# Side-chain substitutions in a minibinder against a DJ-1/PfpI domain

The target is a DJ-1/PfpI domain-containing protein from the CS clade.

Target sequence: MQAQRDGGRLSAAICATPAVFLQAKGLLDGKKATAHPAFADKLVDQSAVAQRVVVDGRLTTSRGPGTAFEFALELVKQLYSEDKAREVAGPMVLPDGFKV

Starting minibinder sequence: RYHSAAFLRRLDDGSFVAGAAARRDDGTRVAVWFRSSPRRPSFVAIGSDGREYRVDPDTLRPTEPAPDRYVVIPAQFPDFFNQ

The two are predicted to dock like this:
Amino acid sequence: MQAQRDGGRLSAAICATPAVFLQAKGLLDGKKATAHPAFADKLVDQSAVAQRVVVDGRLTTSRGPGTAFEFALELVKQLYSEDKAREVAGPMVLPDGFKV
Amino acid sequence: RYHSAAFLRRLDDGSFVAGAAARRDDGTRVAVWFRSSPRRPSFVAIGSDGREYRVDPDTLRPTEPAPDRYVVIPAQFPDFFNQ
Repeated sequence: MQAQRDGGRLSAAICATPAVFLQAKGLLDGKKATAHPAFADKLVDQSAVAQRVVVDGRLTTSRGPGTAFEFALELVKQLYSEDKAREVAGPMVLPDGFKV
Repeated sequence: RYHSAAFLRRLDDGSFVAGAAARRDDGTRVAVWFRSSPRRPSFVAIGSDGREYRVDPDTLRPTEPAPDRYVVIPAQFPDFFNQ
């Protein structure tokens, strides 16, 4: 696969998928990741598993339903722009200090 | 100006769909969303035009014309309620 020639292809996974799909199939390629607490111990690199959203290169991972909004907004930032992510987040009435 | 929503919905089979989306009054849209599959990975790409594209599971590329920028989101969540 010519990943550098695919332009802006990004990869993302949340909940069980970083562990039961990406790590299990050897697709993490050494990147830092997180996963749902029930599966996070299956990740080889444990250095980032406590983070709610982990970005390493073109890969973004997150933990579960409680982090899904953060995950989606991070992907809006990557797919569109930081300004677009803030525009999407504004009407969502997020808690103070919520990182976008 | 945008009209935005964030959503997280559990379906009756224990899977869920989640994402964030916004649409301006002029029809411009921004969206990222995904859905789980308790049995096997779901292979979906979201393009920079806010639309969903089907992805070849072997190449991880869209099987239909898509924007140059997109995110591939394989999703496989266990059924937390019927494990």

Every structure and binding effect described here comes from computation, and none has been measured.

## The binder's second and third strands

The first mutant changes the binder at two positions. If F16->A and A31->L are introduced, the predicted verdict for binding is severe impairment. In the starting design, F16 on the second strand rests against P65 in a target loop, while A31 on the third strand hydrogen-bonds through its backbone to target Y80. The mutant cannot be placed on the target with confidence, so its new contacts are unknown. Either losing the ring or adding bulk at position 31 could be responsible. The starting design remains the incumbent, the best design so far and the one on which the next mutant is built.

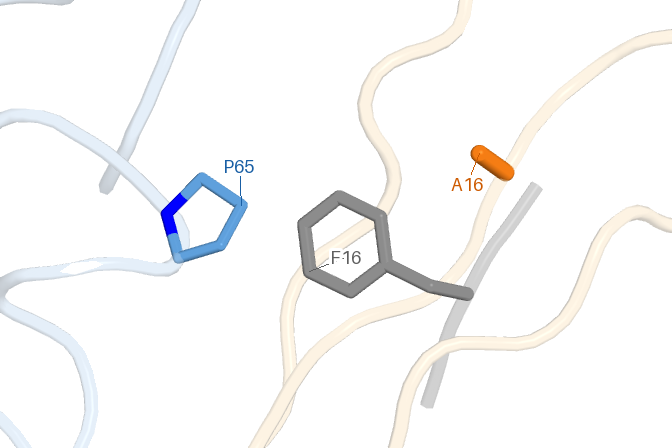
Binder substitution F16->A is shown beside target P65, with the old side chain gray, the new one orange and the target in blue. Here and below, any dashes link polar atoms that lie close in one sampled model; the text follows the consensus of the predictions, so the two can differ.

For binding to the target, A31->Y with L60->F is predicted to be detrimental. Binder A31 reaches target Y80 through its backbone, and the binder's loop residue L60 only grazes target R9. Both become larger aromatic residues, and no reliable bound arrangement emerges. A bigger side chain offers a backbone hydrogen bond no obvious help, although neither mutant at position 31 tests that site alone. The incumbent stays.

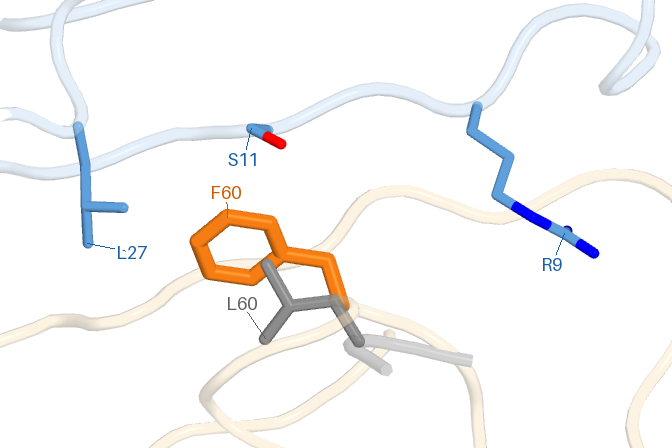
Binder substitution L60->F is shown with target R9, S11 and L27.

The F16->I mutant is predicted to bind the target far worse than the incumbent. The contact with target P65 gives way to an uncertain placement of the whole binder, this time through a single substitution. Aromatic rings often stack well against proline, and isoleucine, though hydrophobic, has no flat face to offer. The shape of F16 therefore seems to matter, whether for the contact or for the binder's own fold, and it is retained.

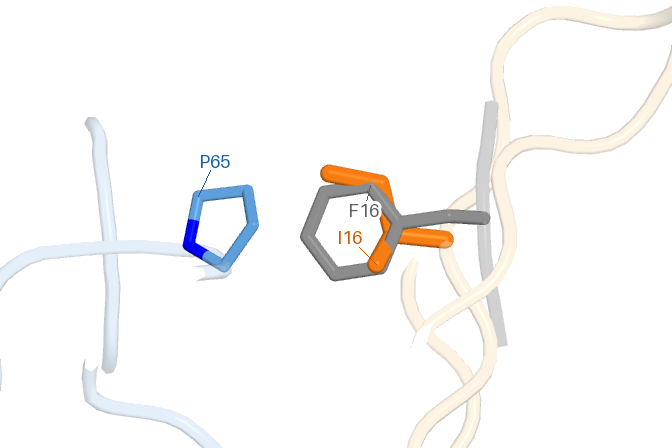
F16->I is shown near target P65, with the mutant laid onto the earlier design's pose.

## The sixth strand and its flanking loops

As for V72->T with F80->M, this mutant is expected to bind the target more tightly. Binder V72 pairs with the target's strand through backbone hydrogen bonds to L10 and A12, and T72 keeps that pairing. Threonine shares valine's branched shape and its liking for strands. In the following binder loop, F80 lies against target C15 and H36, whereas M80 finds no lasting partner. These contacts do not explain the gain, and neither substitution can be credited alone. Both are carried into the new incumbent.

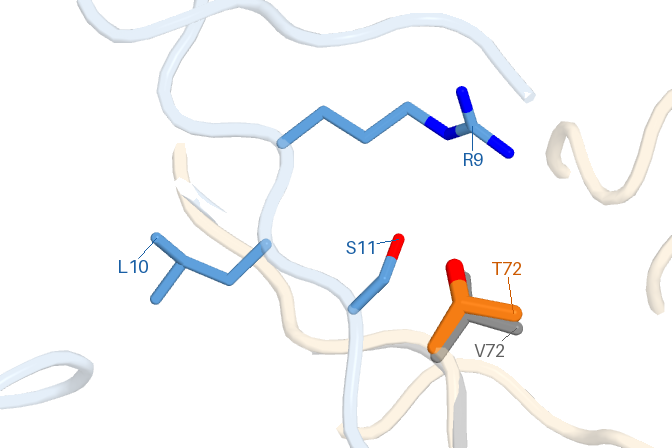
Binder substitution V72->T is shown alongside target R9, L10 and S11.

The next mutant modeled is R69->Y with Y70->T, and it appears to impair binding greatly. Binder R69, just before the sixth strand, touches target G8 and L79 and hydrogen-bonds to the backbone of target Q78. Binder Y70 lies along target R9 and pairs its backbone with target G8 and L10. Together they link the binder to both a strand and a helix of the target. With both replaced, the model gives no dependable complex, and the pair is dropped.

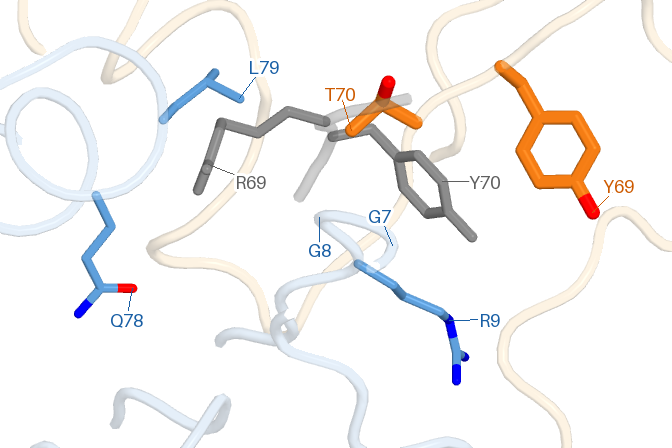
R69->Y and Y70->T are overlaid on the earlier design's pose, with target G7, G8, R9, Q78 and L79.

Between the incumbent and the mutant carrying R69->D and Y70->H, the better predicted binder is the incumbent, by a wide margin. Again the mutant's position on the target is unresolved. Aspartate is short and negative, and its side chain cannot donate the hydrogen bond that arginine can offer the backbone of target Q78. Histidine presents a smaller ring to target R9. Either change could contribute, and neither is kept.

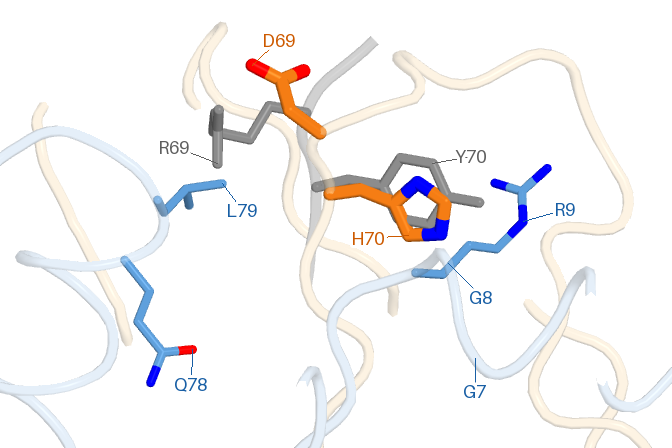
Binder substitutions R69->D and Y70->H are shown among target G7, G8, R9, Q78 and L79.

If R69->I is introduced alone, the computed verdict is a large impairment. Even with Y70 intact, the binder has no trustworthy placement. Isoleucine could in principle meet target L79, but its side chain cannot hydrogen-bond to target Q78. Backbone carbonyls near the end of a helix suit a long, positively charged donor, which would fit the results for tyrosine and aspartate too. R69 stays.

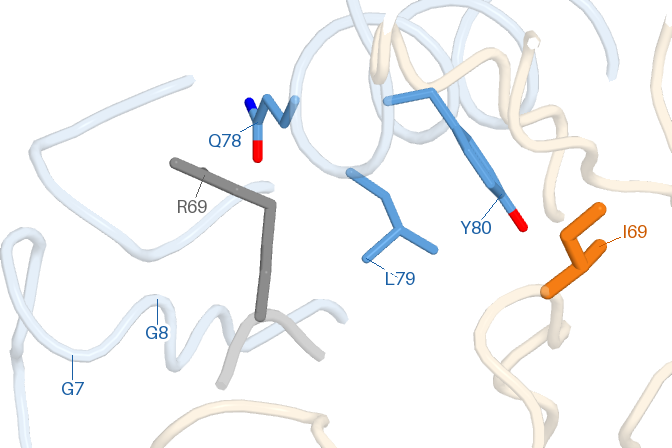
R69->I is superimposed on the earlier design's pose, beside target G7, G8, Q78, L79 and Y80.

## The sheet facing the target's helices

For predicted binding to the target, A22->L is beneficial. On the binder's second strand, A22 scarcely reaches target V88, while L22 settles against both E87 and V88 in a target helix. The longer hydrophobic side chain probably fills space that alanine leaves empty. The gain comes even though binder Y2 loses its contact with target E87 and binder S4 loses its hydrogen bond to the backbone of target V88. L22 joins T72 and M80 in the incumbent.

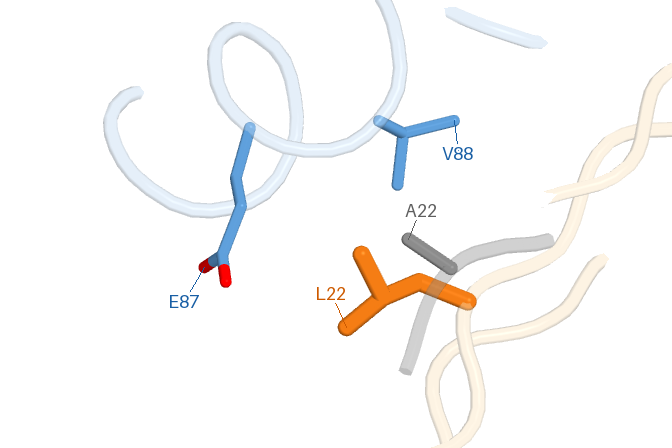
Binder substitution A22->L is shown with target E87 and V88.

The F34->L mutant is expected to bind the target much worse. From the binder's third strand, F34 reaches a hydrophobic patch formed by target I14, A68, F71 and A72, where strand and helix meet. With leucine there, no convincing complex is found. Hydrophobicity alone seems insufficient: the patch probably needs the reach and broad face of the ring, particularly beside the aromatic target F71. The incumbent keeps F34.

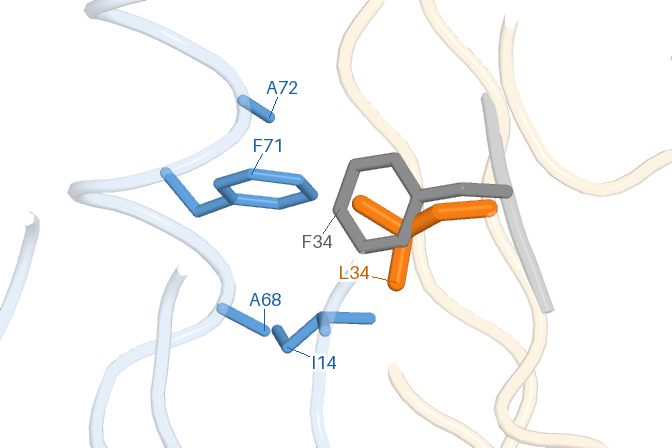
Binder substitution F34->L is shown with target I14, A68, F71 and A72.

With F7->Q and V32->S, the binder is predicted to hold the target far more loosely. Binder F7 only brushes target F69, but binder V32 nestles against A72, L75 and V76 on the same target helix. The mutant's contacts cannot be read reliably. Burying a serine hydroxyl on such a nonpolar surface would be costly, though replacing F7 could also disturb the binder's fold. Both substitutions are discarded.

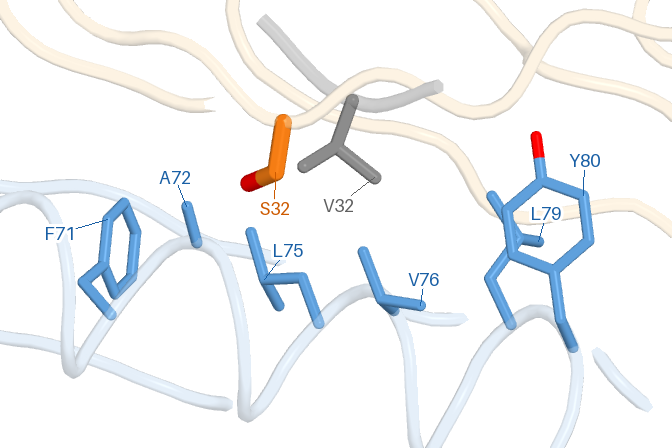
V32->S is laid onto the earlier design's pose, with target F71, A72, L75, V76, L79 and Y80.

Modeled on its own, L8->M appears to impair binding. L8 on the binder's first strand spans target P65 and F69, whereas M8 keeps only the P65 contact. Elsewhere, binder S48 loses touch with target L79. The branched tip of leucine may cover both target residues better than the slender, flexible methionine chain. L8 is retained.

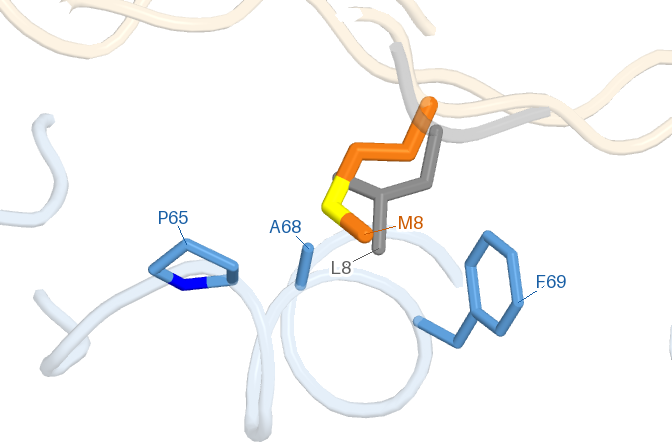
Binder substitution L8->M is shown near target P65, A68 and F69.

## Around target R9 and the L75 to Y80 stretch

Of the incumbent and the D49->N mutant, the better predicted binder is the incumbent. D49, in a binder loop, makes only glancing contact with target Y80, and N49 has no consistent contact. Farther away, binder S4 parts from target P91 and binder V30 from target V88. Since the substitution removes a charge with little change in size, it may act indirectly on the loop or the binder's seating. It is not carried forward.

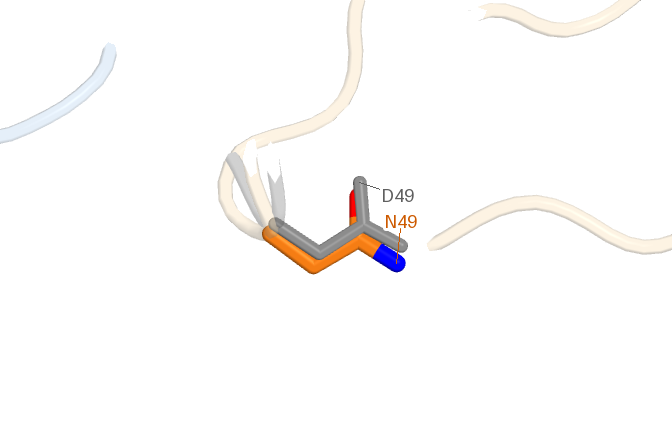
Binder substitution D49->N is shown with no target residue near enough to be drawn.

If Y70->I is introduced, the prediction is a major loss of binding. Binder Y70 lies against target R9 and pairs its backbone with target L10, but I70 merely skims target G8, R9, L10 and L79. Binder I46 gains contact with target L79, while binder S36 loses target C15. An aromatic face suits arginine's flat, charged end, and that contact may help hold the strands together. A side-chain change can thus cost a backbone hydrogen bond. Y70 stays.

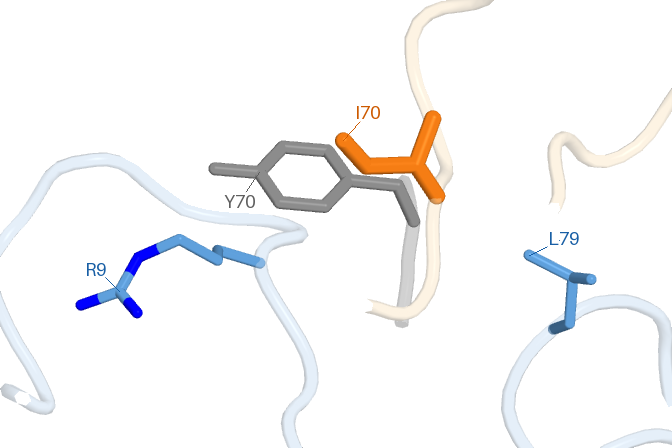
Binder substitution Y70->I is shown with target R9 and L79.

For binding to the target, V32->R with R61->V is computed to be highly detrimental. Binder R61 sits near the similarly charged target R9, and binder V32 meets target A72, L75 and V76. The mutant has no well-defined position on the target. Any relief from charge repulsion is plausibly outweighed by forcing arginine against a hydrophobic helix face. This agrees with the serine mutant, although neither isolates position 32. The incumbent is unchanged.

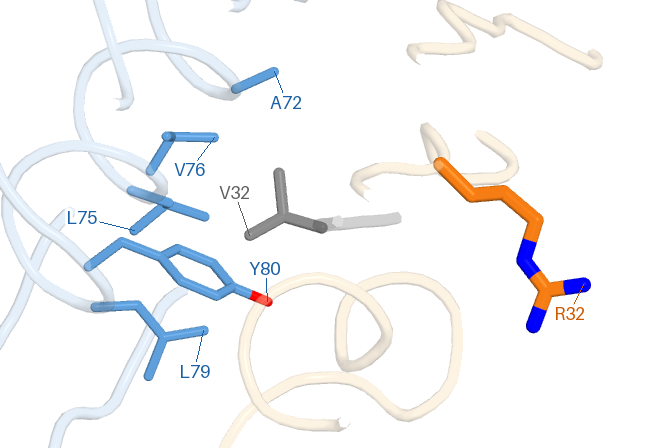
V32->R is overlaid on the earlier design's pose, with target A72, L75, V76, L79 and Y80.

## Around target I14

The mutant with A21->I and F34->L is predicted to bind the target far worse. In the incumbent, A21 lightly touches target V88, and F34 covers target I14, A68, F71 and A72. The mutant yields no credible bound structure. F34->L alone already causes a large predicted loss, so this result says little about isoleucine at position 21. Neither is adopted.

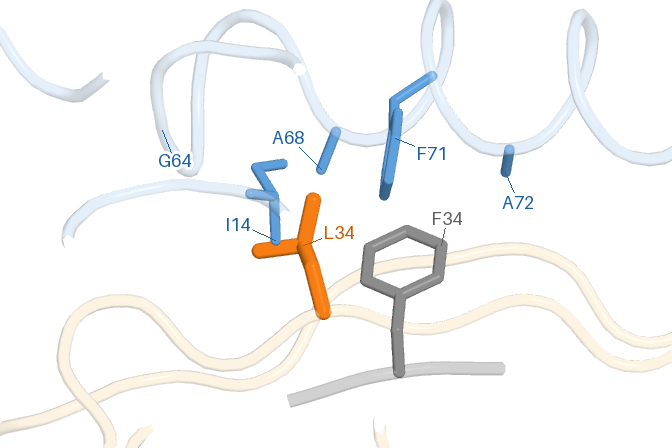
F34->L is superimposed on the earlier design's pose, among target I14, G64, A68, F71 and A72.

As for A21->L with P74->I, this mutant is predicted to bind more tightly. Binder L21, like the alanine before it, hardly meets target V88. On the binder's sixth strand, P74 only grazes target A12, A13 and T17. I74 pairs its backbone with target A12 and I14, hydrogen-bonds through its backbone to target T17, and rests against target T17 and F21. Proline lacks a backbone NH and fits strands poorly, so replacing it plausibly extends the pairing, though a contribution from L21 cannot be excluded.

The surroundings also adjust. Binder I46, L60 and I73 gain contacts with target L79, F21 and L75, respectively, while binder F16 loses target I14, C15 and G64. Both substitutions enter the incumbent.

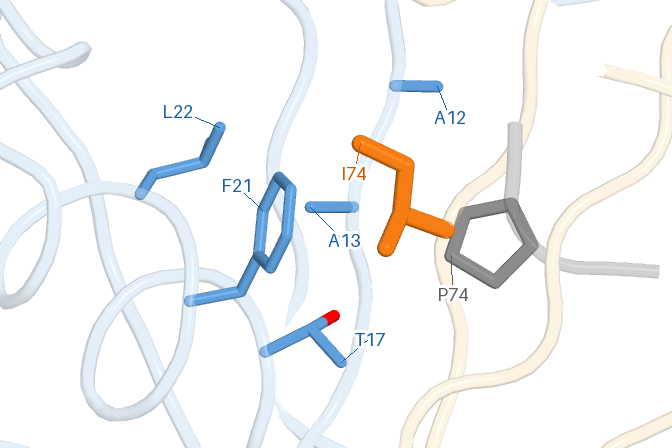
Binder substitution P74->I is shown with target A12, A13, T17, F21 and L22.

## Along the target's helices from F69 to E87

Modeled together, L8->I and S48->F appear to leave binding about the same. Binder I8 keeps leucine's contacts with target P65 and F69, consistent with a preference for a branched side chain. Binder F48 leans on target L79 and Y80, which S48 scarcely reaches. However, binder I46 loses target L79, and the backbone of binder G50 loses its hydrogen bond to target Y80. The ring may simply trade old contacts for new ones, and the incumbent stands.

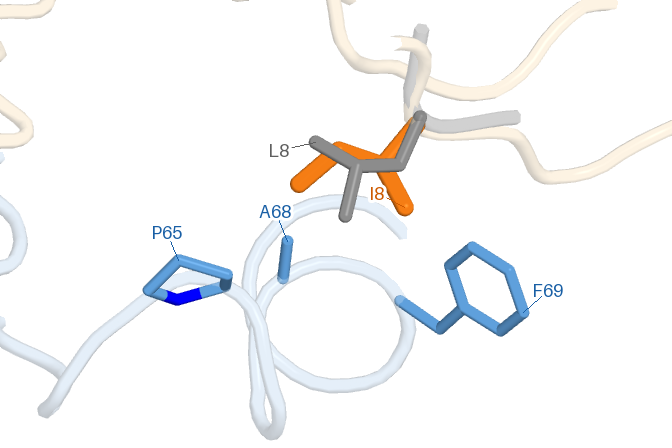
Binder substitution L8->I is shown beside target P65, A68 and F69.

Between the incumbent and the mutant with R24->E and F34->M, the incumbent is expected to bind better. Binder R24 forms a salt bridge with target E87 while lying near the positive target K84. E24 bridges to K84 instead, exchanging one ion pair for another. Binder F34 touches target I14 and F71, but M34 keeps only F71.

Elsewhere, the backbone hydrogen bond to target Y80 passes from binder G50 to G47, and binder I74 gains target A13. Binder Y2 and V30 lose target P91 and V76, respectively. Poorer filling at position 34 would fit the leucine result, but it cannot be separated from the charge reversal. Neither substitution is kept.

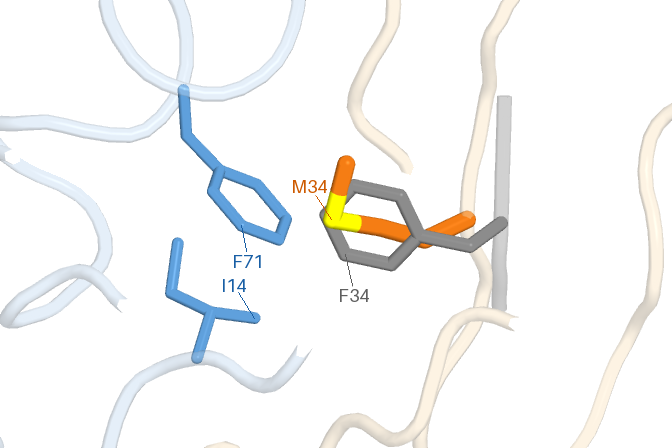
Binder substitution F34->M is shown with target I14 and F71.

## The interface as a whole

The best design overall carries A21->L, A22->L, V72->T, P74->I and F80->M. It is predicted to bind far better than the starting design, and its interface is modeled with confidence.

Final sequence: RYHSAAFLRRLDDGSFVAGALLRRDDGTRVAVWFRSSPRRPSFVAIGSDGREYRVDPDTLRPTEPAPDRYVTIIAQFPDMFNQ

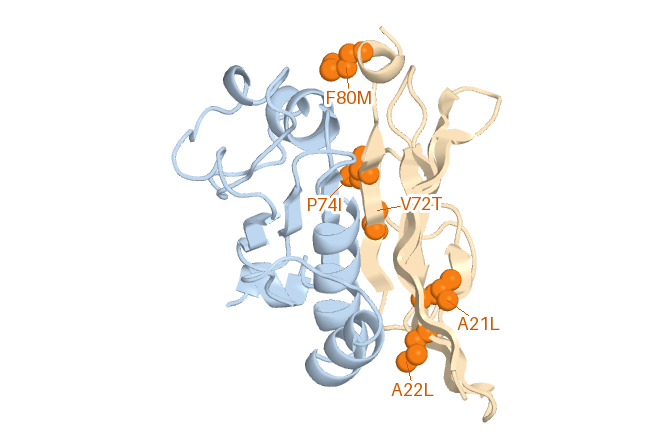
The final complex shows the target in pale blue and the binder in pale orange, with side chains that differ from the start as orange spheres.

The predictions favor a binder strand that pairs with the target's backbone from L10 to I14. Threonine at binder position 72 and isoleucine in place of proline at 74 suit that role, although each arrives with a second substitution. At the start of this strand, the predictions favor arginine at 69 for the helix end at target Q78 and L79, and tyrosine at 70 against target R9. Beyond it, binder M80 now meets target A38 and F39, while binder F81 covers target C15, H36 and P65.

Across the binder's sheet, the predictions favor hydrophobic side chains of the appropriate shape: phenylalanine at 34 against target I14 and F71, a branched residue at 8 against target P65 and F69, and leucine at 22 against target E87 and V88. Position 32 probably needs to stay nonpolar beside target L75 and V76. Binder F16 and D49 also appear worth keeping, even though neither is a prominent contact in the final complex. The changes to avoid are aliphatic replacements for the rings at binder positions 16, 34 and 70, the loss of R69 and, less certainly, polar residues at 32 or bulky ones at 31.